# Editing a minibinder against gamma-glutamylcyclotransferase

The target is a gamma-glutamylcyclotransferase from Verrucomicrobiota.

Target sequence: MGEGIANTIYFAYGSNMCPEQMAARCPGGPALGRAELSDWRFLINTRTYATIEPSPGAVTHGVLWSLTLRHITELDRYEAVVEGMYHKTSLIVQKAGDPVEALVYIDSVCELGQPKPGYLQTILDGAANFALPTEYIADLARDWGEANATSGPRE

Starting binder: MRKRYYWSEEFKKLGKELAKNPPKSYEDVYKWLKKVVKALYKIEGKDFKIYEIANIATYLYFKQGKNGYFKFISQEEFNKIVKKAIKEVKKELK

Every structure here, and every judgment of how an edit affects binding, is computed rather than measured.

## Mutant 1

Glu52Asp/Lys63Glu/Tyr69Phe in the binder is expected to weaken the complex. The edits shorten an acid and reverse a charge in helix 3, and remove a loop hydroxyl. Neither the start nor this mutant docks convincingly, so contacts cannot explain the result.

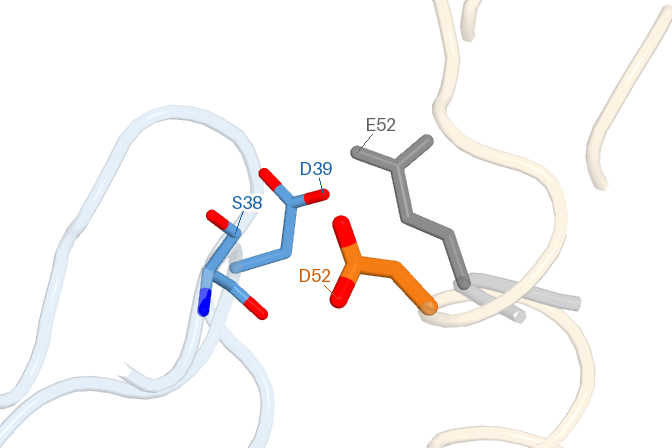
Glu52Asp near target Ser38 and Asp39, with the old side chain gray, the new one orange and target residues blue. Throughout, dashed lines are the polar contacts of just the one model drawn; the discussion ignores those that don't recur across predictions.

## Mutant 2

Following Asn55Gln/Lys63Gly, predicted binding is reduced. Both edits sit in helix 3, which glycine could destabilize, but there is no reliable pose to interpret.

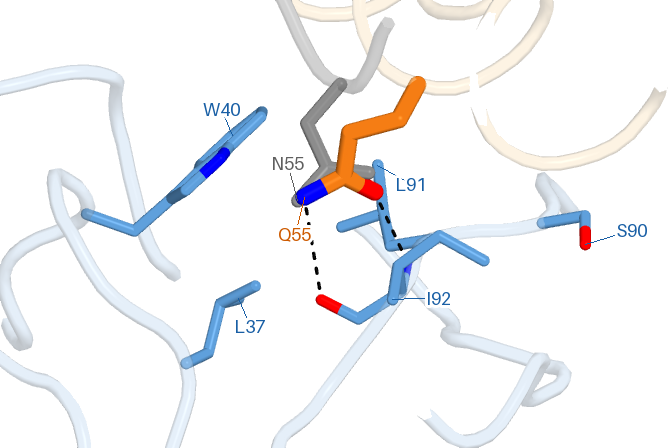
Asn55Gln near target Leu37, Trp40, Leu91 and Ile92.

## Mutant 3

With Asn55Arg/Thr58Arg, the modelled complex is less stable. Helix 3 gains two long, positive side chains, but its placement remains too uncertain to suggest a cause. The start remains the running best.

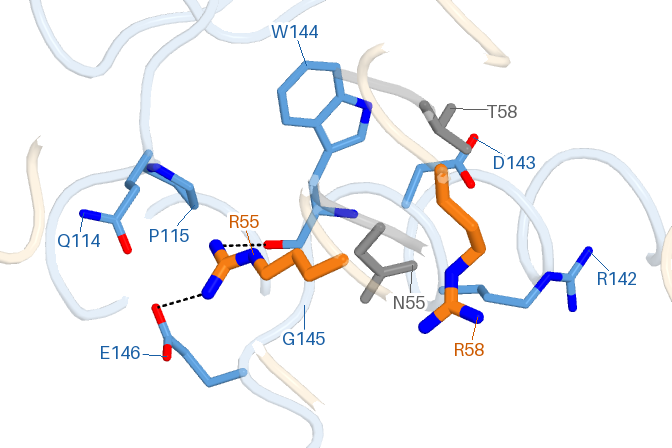
Asn55Arg/Thr58Arg near target Arg142, Asp143 and Trp144, with the old binder laid onto the new pose.

## Mutant 4

Grafting Ala54Ile/Phe72Ile onto the running best improves its predicted grip. A credible pose emerges, with helix 3 lying against target Trp40, Pro54, Leu91 and Ile92. Yet neither binder Ile54, in that helix, nor Ile72, in a loop, steadily touches the target. The benefit may be indirect, perhaps through the binder's own packing. Both edits carry forward.

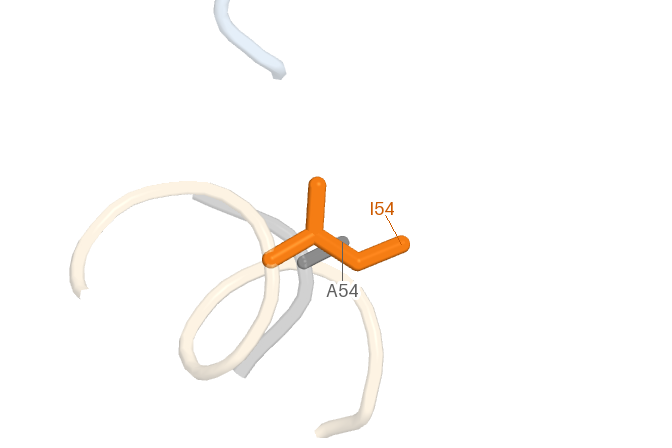
Ala54Ile, with no target residue close enough to draw.

## Mutant 5

Within the binder, Met1Arg/Lys3Leu/Asn55Gly greatly decreases predicted affinity. The two original N-terminal loop residues make no lasting target contact, whereas Asn55 rests against target Leu91 and hydrogen-bonds to the backbone of target Ile92. Glycine has no side chain for either job, making it the likeliest reason that this mutant has no reliable pose.

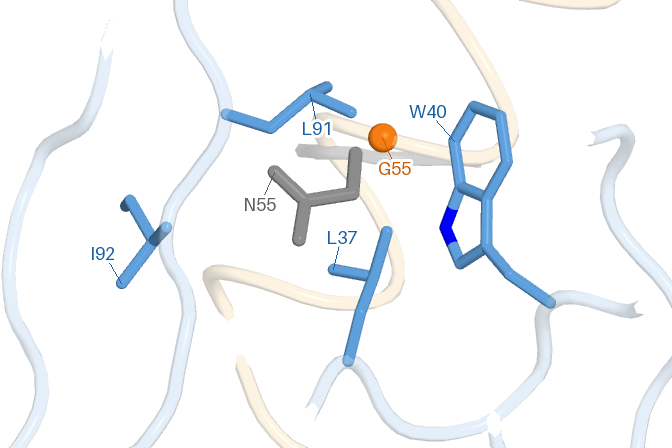
Asn55Gly, laid onto the earlier design's pose, near target Trp40, Leu91 and Ile92.

## Mutant 6

The Tyr51Leu/Thr58His form of the binder is predicted to grip far less tightly. In helix 3, Tyr51 lies against target Ile92 and Gln94 and hydrogen-bonds to the latter, while Thr58 only grazes target Thr89. Leucine's side chain cannot make that bond, and histidine needs more room than threonine. Either could explain why docking becomes uncertain.

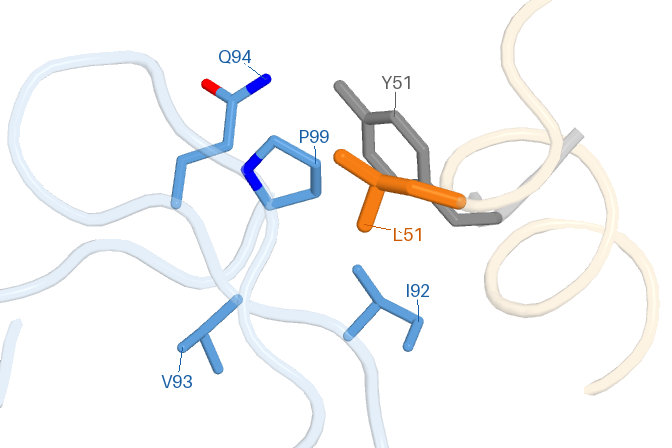
Tyr51Leu near target Ile92, Gln94 and Pro99.

## Mutant 7

Trp7Glu/Tyr59Phe is expected to weaken the complex severely. Binder Trp7, in the N-terminal loop, leans on target Pro54, and Tyr59, in helix 3, meets target Trp40, Glu53 and Pro54. The mutant has no dependable pose. Trading a ring for a charge beside nonpolar proline looks harsher than removing a hydroxyl, though the two effects are not separated.

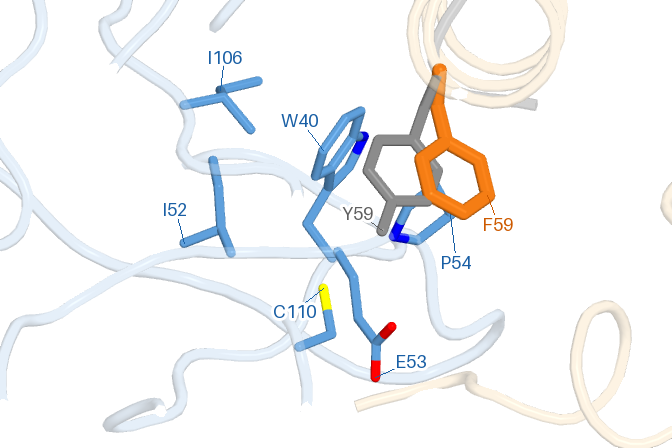
Tyr59Phe, laid onto the earlier design's pose, near target Trp40, Glu53 and Pro54.

## Mutant 8

Following Tyr6Trp/Trp7Met, computed binding is enhanced. Binder Tyr6 only brushes target Arg41. In the shifted pose, Trp6 covers target Pro54, Ser55 and Pro56 and hydrogen-bonds to the Pro54 backbone, while binder Met7 gives up Trp7's contact. A broad ring suits proline surfaces, and it appears better placed at position 6. Both edits are kept.

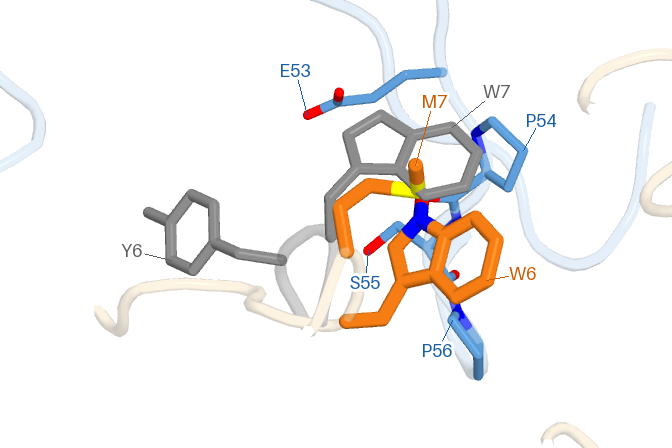
Tyr6Trp/Trp7Met near target Pro54, Ser55 and Pro56, with the old binder laid onto the new pose.

## Mutant 9

With Lys46Glu/Phe48Asn/Tyr59Phe, the modelled complex is much less stable. In the loop before helix 3, Lys46 forms a salt bridge with target Asp39, and Phe48 rests on target Pro56. Binder Tyr59 touches target Trp40, Pro54 and Ile106. The mutant cannot be placed reliably, plausibly because glutamate repels the target's acid and asparagine offers little nonpolar surface.

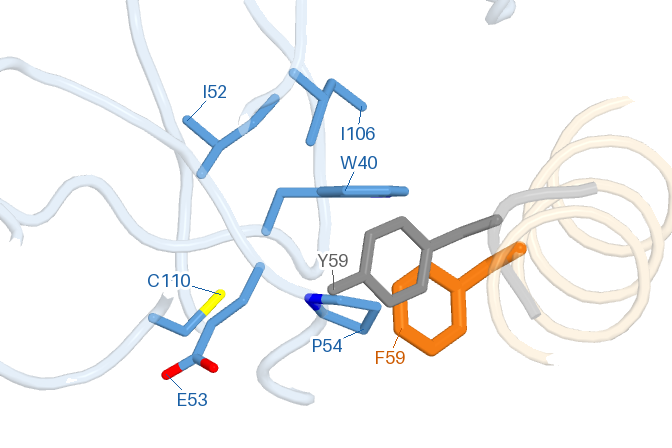
Tyr59Phe near target Trp40, Pro54 and Ile106.

## Mutant 10

Grafting Tyr5Phe/Tyr51Asn onto the running best greatly loosens its predicted grip. Loop position 5 makes no steady contact with either ring. The smaller Asn51 still touches target Ile92 but loses Gln94. As the pose shifts, the binder gains contacts with target Thr89, Leu91 and Ile92, but loses its salt bridge to Asp39 and some packing against Pro54 and Pro56. That exchange seems unfavorable.

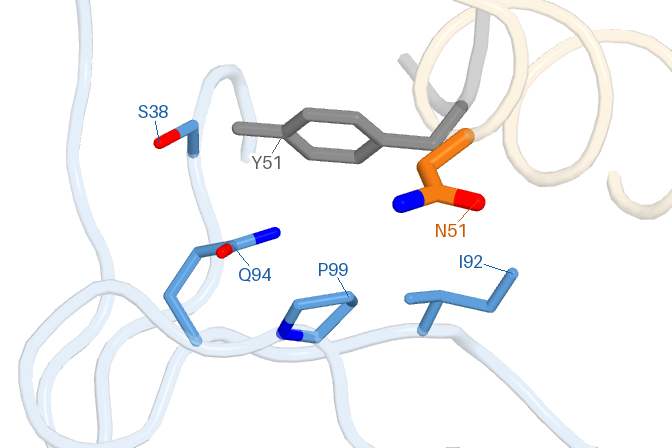
Tyr51Asn near target Ile92, Gln94 and Pro99.

## Mutant 11

Within the binder, Tyr51Asn/Lys83Arg increases predicted affinity. Asn51 again retains only target Ile92, and position 83, in helix 4, has no steady contact before or after. This time the pose holds, and binder Met7 and Phe48 gain contacts with target Pro54 and Asp39, respectively. The contrast with mutant 10 suggests that the accompanying edit matters. Both edits join the running best.

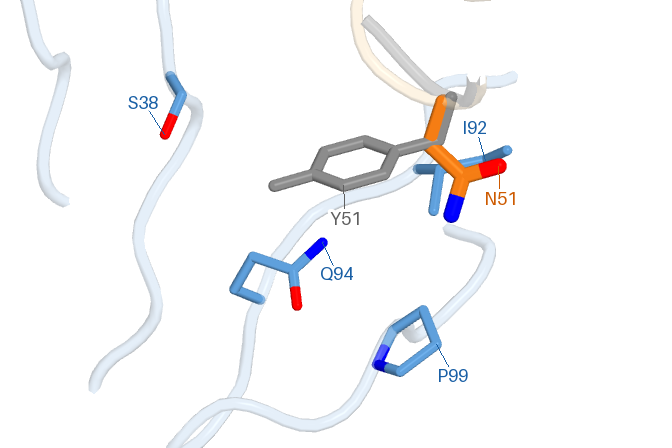
Tyr51Asn near target Ser38, Ile92 and Gln94.

## Mutant 12

The Tyr59Phe/Asn79Tyr form is predicted to grip far less tightly. Binder Phe59 preserves the tyrosine's contacts with target Trp40, Pro54 and Ile106. In helix 4, Tyr79 reaches target Glu101, where asparagine makes no steady contact. These contacts do not explain the loss, and an added contact evidently guarantees nothing.

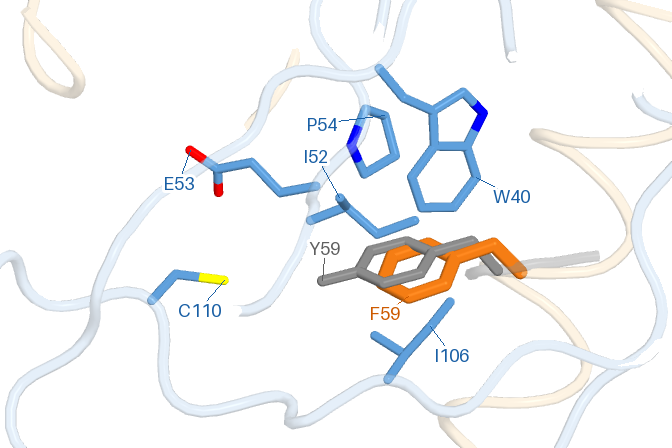
Tyr59Phe near target Trp40, Pro54 and Ile106.

## Mutant 13

Tyr5Phe/Asn79Tyr is expected to weaken the complex sharply. In the running best, Tyr5 now touches target Ser55, while binder Asn79 has no regular partner. The mutant lacks a trustworthy pose. Asn79Tyr is shared with mutant 12, which makes it a suspect, although neither mutant isolates it.

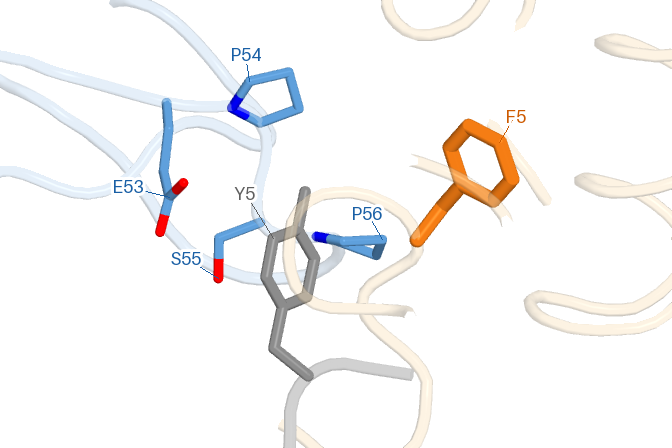
Tyr5Phe, laid onto the earlier design's pose, near target Pro54, Ser55 and Pro56.

## Mutant 14

Following Tyr5Phe/Glu52Ser/Tyr59Phe, predicted binding is enhanced. Binder Glu52 touches target Ser38 but holds its negative charge close to target Asp39. Ser52 instead nestles against that aspartate and hydrogen-bonds to it, plausibly turning repulsion into attraction.

The pose shifts. Binder Phe5 trades target Ser55 for Pro54 and Pro56, and binder Phe59 keeps target Trp40 and Pro54 but leaves Ile106. Binder Arg4 gains a salt bridge to target Glu53, although it also nears the positive target Arg41, and binder Met7 and Ile43 lose their proline contacts.

Both phenylalanine edits appear earlier only in losing mutants, so serine is a likely contributor, but its share is unproven. All three edits carry forward.

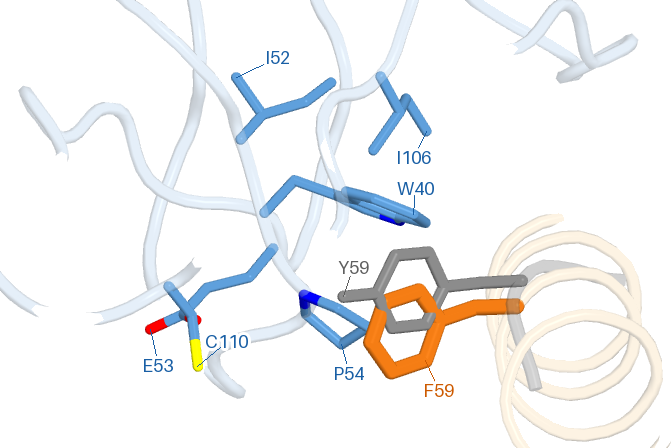
Tyr59Phe near target Trp40, Glu53 and Pro54.

## Mutant 15

With Asn51Phe/Asn79Thr, the modelled complex is less stable. Binder Phe51 keeps target Ile92 and adds Pro99, and binder Gln75 gains hydrogen bonds to target Thr89 and the Ser90 backbone. Position 79 loses only glancing contacts with target Ile92 and Glu101. The contacts give no clear reason for the decline.

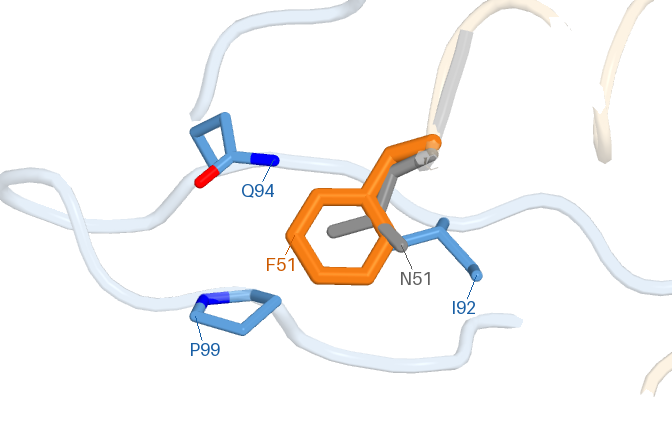
Asn51Phe near target Ile92, Gln94 and Pro99.

## Mutant 16

Grafting Lys63Arg/Val82Gln onto the running best greatly loosens its predicted grip. Position 63 skims target Ser108 with either side chain, and position 82, in helix 4, stays clear of steady contact. However, the pose shifts, and binder Arg4 loses its packing against target Glu53 and Cys110, along with its hydrogen bond to the Cys110 backbone. Polar glutamine may disturb the binder's own packing.

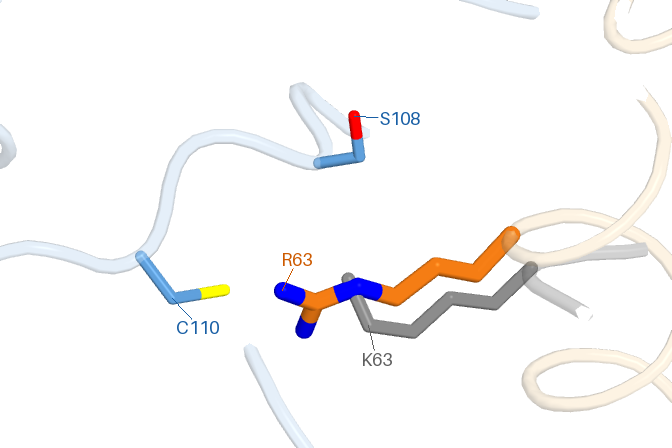
Lys63Arg near target Ser108 and Cys110.

## What the predictions favor

The best design overall is mutant 14: MRKRFWMSEEFKKLGKELAKNPPKSYEDVYKWLKKVVKALYKIEGKDFKINSIINIATFLYFKQGKNGYFKIISQEEFNKIVRKAIKEVKKELK

It carries Tyr5Phe/Tyr6Trp/Trp7Met/Tyr51Asn/Glu52Ser/Ala54Ile/Tyr59Phe/Phe72Ile/Lys83Arg. Its interface is modelled with confidence, and it is predicted to bind far better than the start.

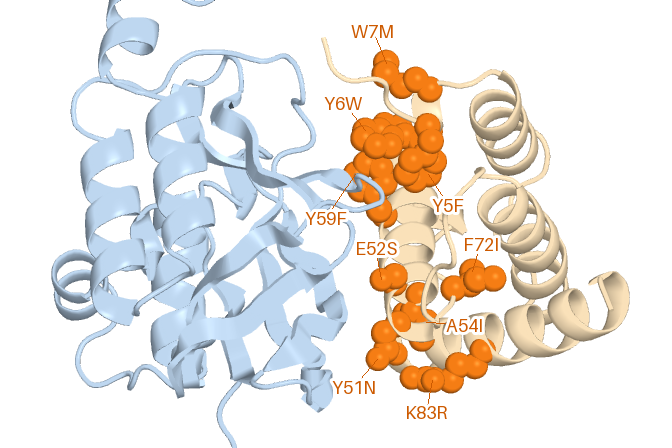
The final complex, with the target pale blue, the binder pale orange and side chains that differ from the start as orange spheres.

The predictions favor nonpolar cover for target Trp40, Pro54 and Pro56, supplied by aromatic rings at binder positions 5, 6, 48 and 59 and by Ile56. Along the target strand bearing Leu91 and Ile92, they favor binder Asn55, whose amide bonds to the backbone, flanked by the modestly sized Asn51, Ile54 and Thr58. Target Asp39 appears to suit a small, neutral hydrogen-bonding partner at binder position 52, while target Glu53 pairs with the binder's positive Arg4.

They disfavor acids at binder positions 7, 46 and 52, replacement of Asn55 or Lys63, bulk at 58, and tyrosine or threonine at 79. Each warning is an inference from combined edits, and the same side chain can fare differently in different company.